The target is a (S)-ureidoglycine aminohydrolase cupin domain-containing protein.

Target sequence: MDALYFYDVTKLGTPEPGAPVPDRVVEGAPTNKTWEIEVTPDGSVSTGIWEVQGGAWRVVKETWEFCTIIEGESELIEDGKEPRRITVGDSFIMRPGHSYIWRVITPTKKIYVIREDV

Starting nanobody, numbered sequentially along the chain: QLQLVESGGGLVQAGGSLRLSCTASGFTRYMGWFRQGPGKEREFVASISRSGRSTYYADSVKGRFTISRDNAKNTLYLQMNSLKSEDTAVYYCATTSSPDALTVEEEYYPYWGKGTRVTVSS

Modelled complex:
């Protein structure tokens, strides 16, 4: 195994498709794609690239996640708060035990790091 | 390549119970059970998040079936109680590594087991 891995969106393989359950869809018909790049041997940390398009849904976060937006634009909407726009170059943490709406403005892509066991 | 192996199927009388298991050879995030009855399309049964905190059930099995998982053993379970003849099917385990997909659509699960047969006699 090489000492370093460099993320390169131009060399991704076939993604895993996905979509939220219907009960969590807020607008349109959001779908996503996941390119899982690495999972630590014990399964506690995973990282990859994720893309979403086509609507809005309620995220119910069960993991700890750091991510950076690398393409597109979306909004994150906490209940009772003003929407926060996210676009290329934005980085943020999604903490477990919370939920909010992710609304897609243009197809949005992120690099993520997830701690699975929280 | 990730492999899923189901077990626990068999013949059972109506009103009885069975517990299905599915062992995965590697990392799994969302996991689910689907089934295909005689002459029918494959249909969603239940799904579960990696933490086990989110579950979703088809209306036809709510209150009778319980999905659970043990991540230390890489194993998914389906406890089936109050079985009916309509539950006769081949049961399939499926998984995806998508981080945001507690989904009911089989097209969003790229990895599948070979299935285990459940027959419920009247």

All structures and effects described here come from a model's prediction and assessment of the interface, and none is measured.

Trial 1 changes Ser98 to Ala in the binder's CDR3 loop and is predicted to be neutral. The serine hydrogen bonds to target Asn32 and Thr34. Alanine gives up those bonds, but rests against Thr34 and keeps the backbone bond to target Glu16. The hydroxyl appears dispensable, and the starting design remains the current lead.

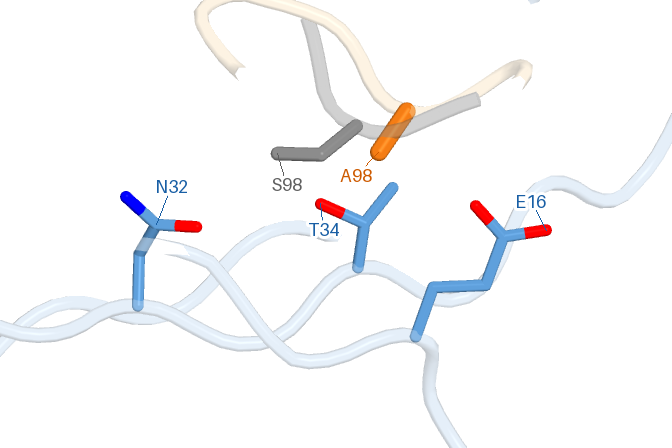
Ser98 to Ala beside target Glu16, Asn32 and Thr34, with the old side chain gray, the new one orange and target residues blue. Dashes in these pictures mark polar contacts in a single prediction; the text counts only contacts that most of the models share.

Trial 2, Thr103 to Trp in CDR3, scores level with the current lead. Threonine only grazes target Ala19 and Val21, whereas the indole lies against target Gly18 and Ala19. These small residues offer little surface to bury, which may be why the added contact earns nothing.

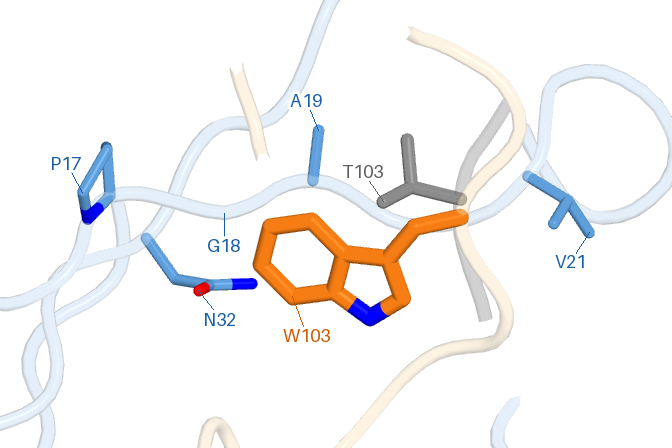
Thr103 to Trp near target Gly18, Ala19 and Val21.

In trial 3, Thr103 to Ser is predicted to be harmless. Serine makes the same glancing approach to target Ala19 and Val21, suggesting that the threonine methyl contributes little here.

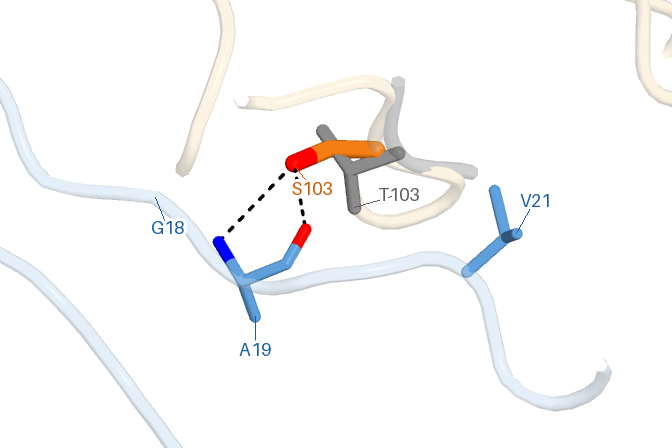
Thr103 to Ser with target Gly18, Ala19 and Val21.

Trial 4 changes Ser54 to Arg in CDR2, and predicted affinity decreases. Hydrogen bonds to target Arg24 and Glu62 give way to a salt bridge with target Asp117. The binder also shifts, and its Ser49 loses a bond to Glu62. One new charge pair seems a poor exchange for this compact polar network.

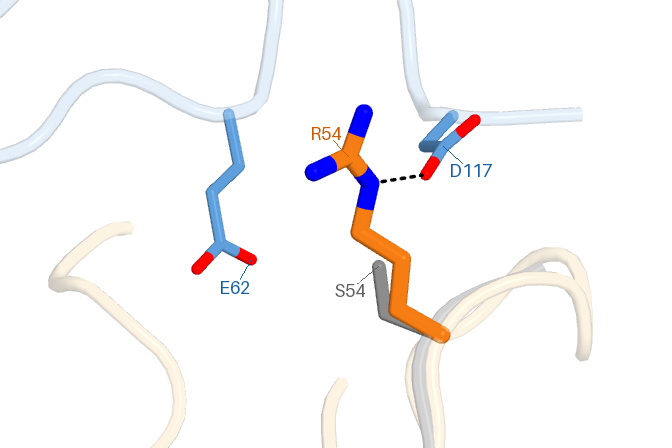
Ser54 to Arg with target Glu62 and Asp117, the old binder overlaid on the new pose.

Trial 5 combines Ser97 to His with Ser98 to Ile, leaving predicted affinity essentially unchanged. The serines' hydrogen bonds to target Glu16, Asn32 and Thr34 disappear. Histidine makes little contact, while isoleucine leans on Glu16. Either those bonds are worth little or new contacts compensate.

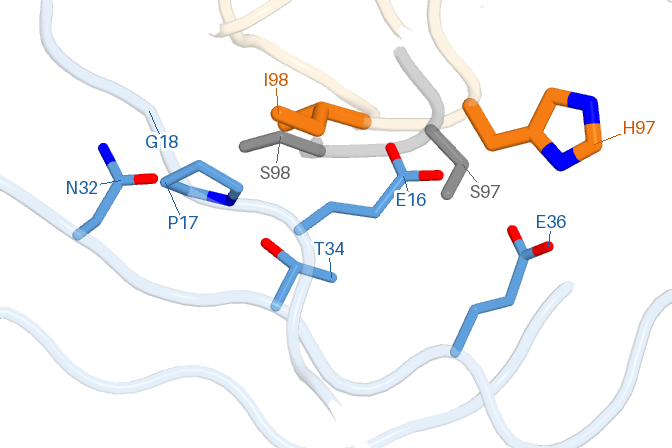
Ser97 to His and Ser98 to Ile near target Glu16, Asn32, Thr34 and Glu36.

Trial 6, Ser51 to Arg with Ser97 to Tyr, scores below the current lead. Arginine abandons a hydrogen bond to target Glu62 and reaches target Glu116 and Asp117. Tyrosine lies against target Glu16 and Glu36, keeping only the backbone bond to Glu16. Binder Arg53 and Tyr111 lose bonds to Glu62 and Glu16, respectively, so two polar sites are disturbed and neither mutation can be blamed alone.

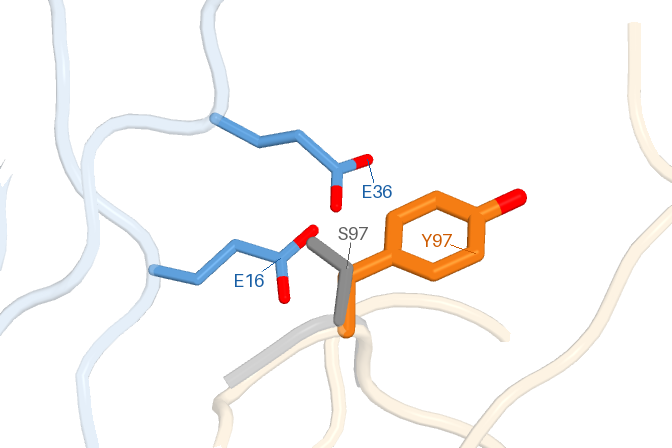
Ser97 to Tyr beside target Glu16 and Glu36.

Trial 7 takes Phe27 to Leu in CDR1 and is predicted to be neutral. The ring touches target Val39, Gly43 and Glu116, while leucine reaches only Gly43. A new salt bridge from binder Arg50 to target Glu116 may offset the lost packing.

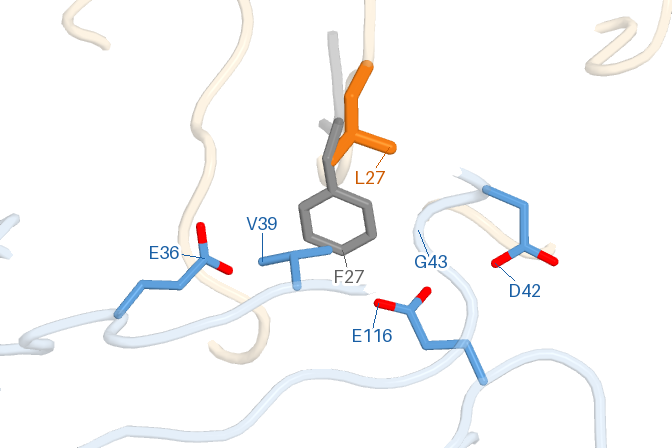
Phe27 to Leu among target Val39, Gly43 and Glu116.

Trial 8 pairs Ser51 to Leu with Ser54 to Leu and scores about the same as the current lead. Both hydroxyls are lost, but Leu51 bonds to target Glu62 through its backbone and touches target Val118, while Leu54 meets target Val60. Nonpolar contact can apparently replace part of this polar network. No mutation has been carried forward so far.

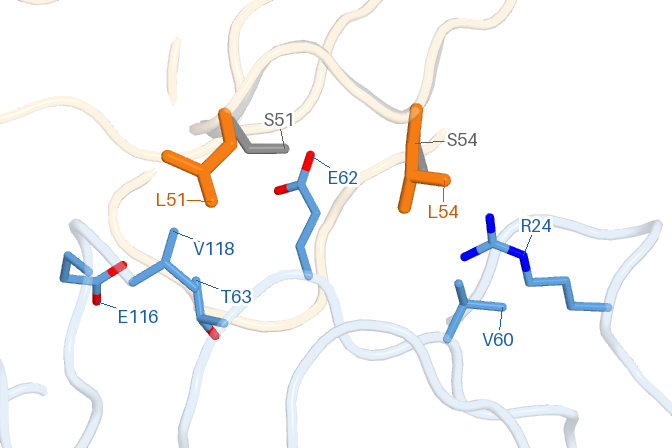
Ser51 to Leu and Ser54 to Leu near target Arg24, Val60, Glu62 and Val118.

Trial 9 changes Ala101 to Ser in CDR3, and predicted affinity increases greatly. Alanine only brushes target Gly18 and Ala19. Serine settles against Gly18 and hydrogen bonds to target Asn32. Nearby, the backbone of binder Pro99 gains a bond to target Trp50, and binder Ser97 and Ser98 gain bonds to target Glu36 and Glu16, although a few other contacts lapse. A small hydroxyl plausibly satisfies the Asn32 amide and seats the whole loop better. This variant becomes the current lead.

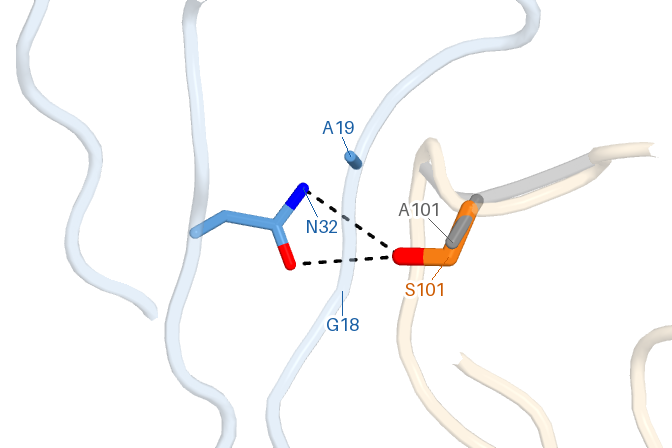
Ala101 to Ser beside target Gly18, Ala19 and Asn32.

Trial 10, Ser98 to Gln, is predicted to be strongly deleterious. Glutamine bonds to target Thr34 and the backbone of target Glu16 and Pro17, but the bond from its own backbone to Glu16 is gone. Binder Phe27 also loses contact with target Glu36, Val39 and Glu116. Satisfying the long amide may pull the interface out of register. Size alone is a doubtful explanation, since isoleucine is tolerated in the setting of trial 5.

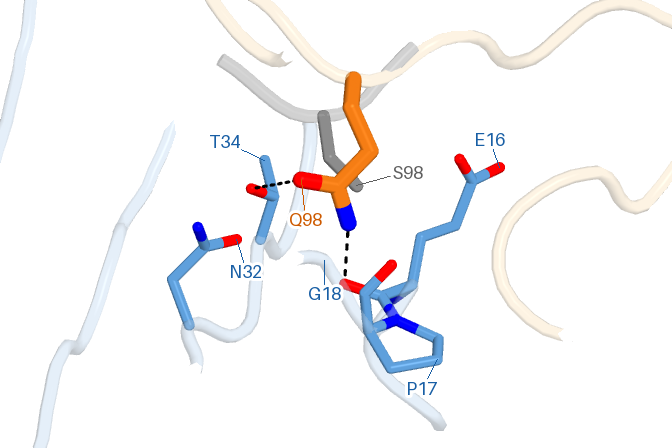
Ser98 to Gln with target Glu16, Pro17 and Thr34.

In trial 11, Pro110 to Arg, late in CDR3, scores below the current lead. Arginine keeps proline's contact with target Glu16 and adds a salt bridge, but binder Thr96 loses its bond to that glutamate. Proline's restraint on the loop may be worth more than the extra charge.

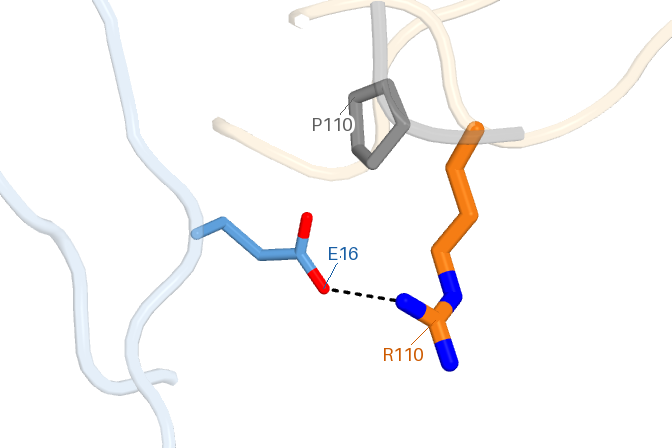
Pro110 to Arg beside target Glu16.

Trial 12 joins Arg50 to His with Asp100 to Ile, and predicted affinity decreases sharply. Histidine still touches target Glu116. Isoleucine retains contact with target Trp50 and adds target Tyr112, but the backbone bond to target Asn32 is lost, as is much of the packing by binder Phe27. The cost could lie in removing a positive charge near an acidic patch, in reshaping CDR3, or in both.

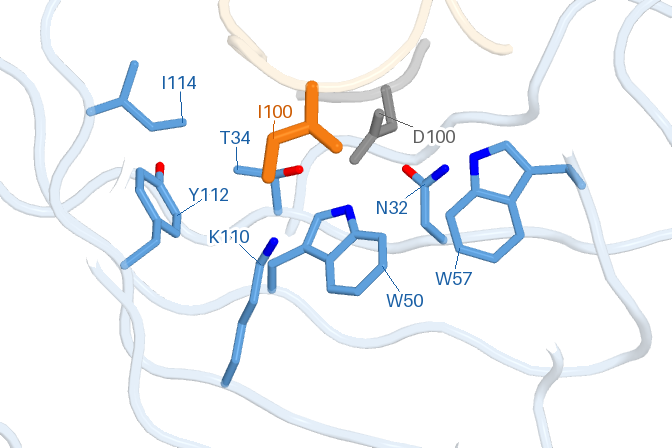
Asp100 to Ile among target Asn32, Trp50, Lys110 and Tyr112.

Trial 13, Thr103 to Tyr, is predicted to be very harmful. Threonine skims target Ala19 through Pro22, whereas the ring presses on target Gly18 and Ala19. Two bonds that arrived with Ser101 vanish: binder Ser98 to target Glu16, and binder Pro99 to target Trp50. Tryptophan is neutral here in the starting design, so bulk may be costly only once the loop has this new arrangement.

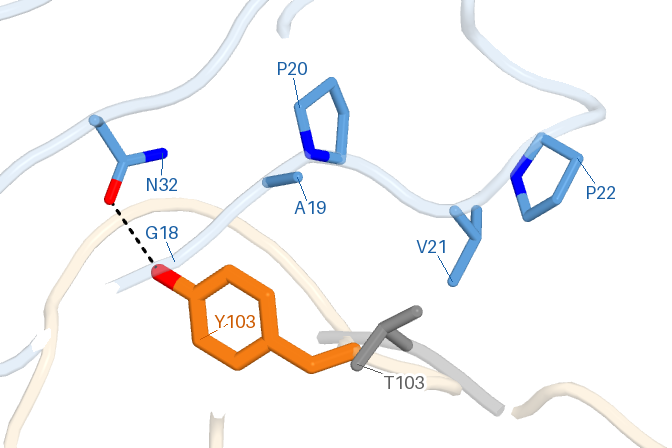
Thr103 to Tyr along target Gly18, Ala19, Pro20, Val21 and Pro22.

Trial 14 makes Asp100 to Ala and Tyr111 to Phe together, and the pair scores below the current lead. Position 100 loses its backbone bond to target Asn32 and most of its contact with target Trp50. Without the hydroxyl that bonds to target Glu16, position 111 has no lasting partner on the target. Either loss could account for the result.

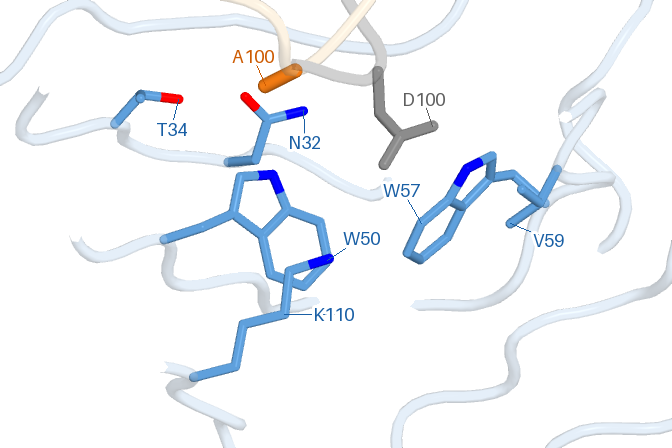
Asp100 to Ala near target Asn32, Thr34 and Trp50.

With Thr103 to Phe in trial 15, predicted affinity decreases steeply. The ring scarcely reaches target Val21, and the same two bonds disappear as with tyrosine. This points to aromatic bulk, rather than the tyrosine hydroxyl, as what unsettles the Ser101 loop.

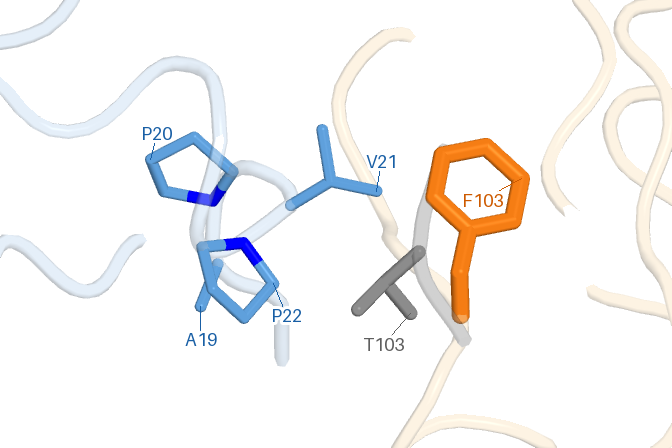
Thr103 to Phe near target Ala19, Pro20, Val21 and Pro22.

Trial 16, Ser49 to Arg in CDR2, scores far below the current lead. A hydrogen bond to target Glu62 is replaced by salt bridges to target Glu62 and Glu116. However, binder Ser54 loses its bond to target Arg24, and binder Ser97 loses bonds to target Glu16 and Glu36. The charge suits the site, but accommodating so long a side chain seems to strain contacts elsewhere.

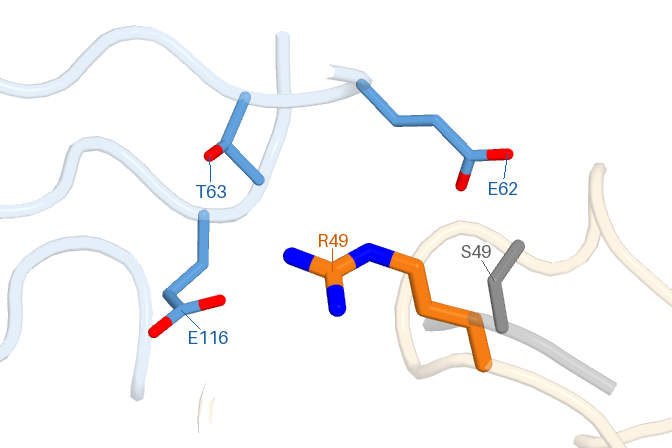
Ser49 to Arg with target Glu62, Thr63 and Glu116.

Trial 17 combines Ser97 to Asn with Ser98 to Ala and is predicted to be beneficial. The serines' bonds to target Glu16 and Glu36 are lost, and both new residues touch the target only lightly. Farther along the binder loop, Ser101 gains a bond to the backbone of target Ala19, Val104 meets target Val21, and Glu105 meets target Pro22. Releasing one part of CDR3 may let the next lie closer. Ala98 alone is neutral in the starting design, but neither mutation is isolated alongside Ser101, so the credit belongs to the pair. Both are kept.

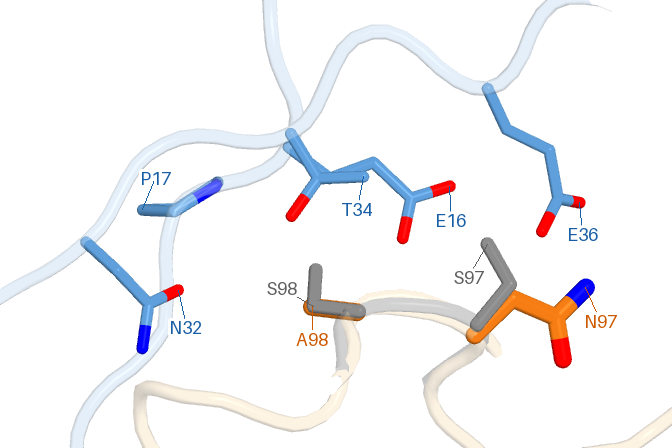
Ser97 to Asn and Ser98 to Ala near target Glu16, Asn32, Thr34 and Glu36.

The best design overall carries Ser97 to Asn, Ser98 to Ala and Ala101 to Ser. It scores far above the start, and its interface is predicted with confidence.

Final sequence: QLQLVESGGGLVQAGGSLRLSCTASGFTRYMGWFRQGPGKEREFVASISRSGRSTYYADSVKGRFTISRDNAKNTLYLQMNSLKSEDTAVYYCATTNAPDSLTVEEEYYPYWGKGTRVTVSS

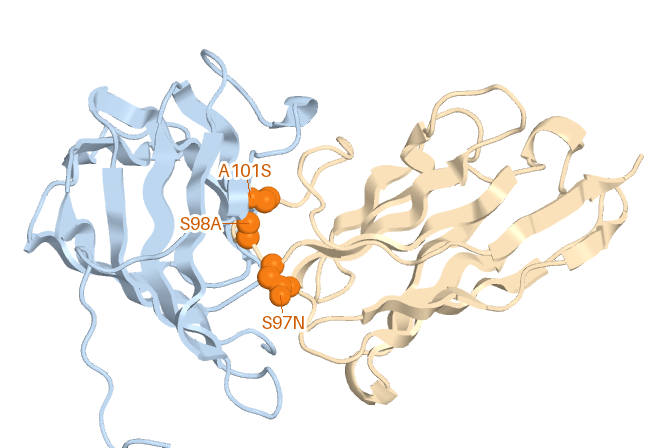
The final complex, with the target pale blue, the binder pale orange and the side chains that differ from the start as orange spheres.

For this target, the predictions favor a CDR3 that lies closely along target Glu16 through Pro22. The clearest preference is for serine at binder position 101, within reach of target Asn32 and the Ala19 backbone, with Asn97 and Ala98 as favored companions. Three binder residues, never varied, also carry the modelled interface. Pro99 sits among target Thr34, Trp50, Tyr112 and Ile114, Leu102 pairs backbones with target Val21, and Tyr108 covers target Pro17 through Ala19.

The target's acidic residues are met by polar partners: Glu62 by binder Ser49, Ser51 and Ser54, Glu36 and Glu116 by binder Arg29, Asp117 by binder Arg50, and Glu16 by the hydroxyl of binder Tyr111. Binder position 27 accepts either phenylalanine or leucine.

The predictions favor keeping binder Pro110 and, on the weaker evidence of paired mutations, Arg50, Asp100 and Tyr111. They disfavor arginine at 49, 54 or 110 despite the salt bridges it makes, and, with Ser101 present, glutamine at 98 or an aromatic ring at 103. Throughout, an added contact has to be weighed against the contacts it displaces.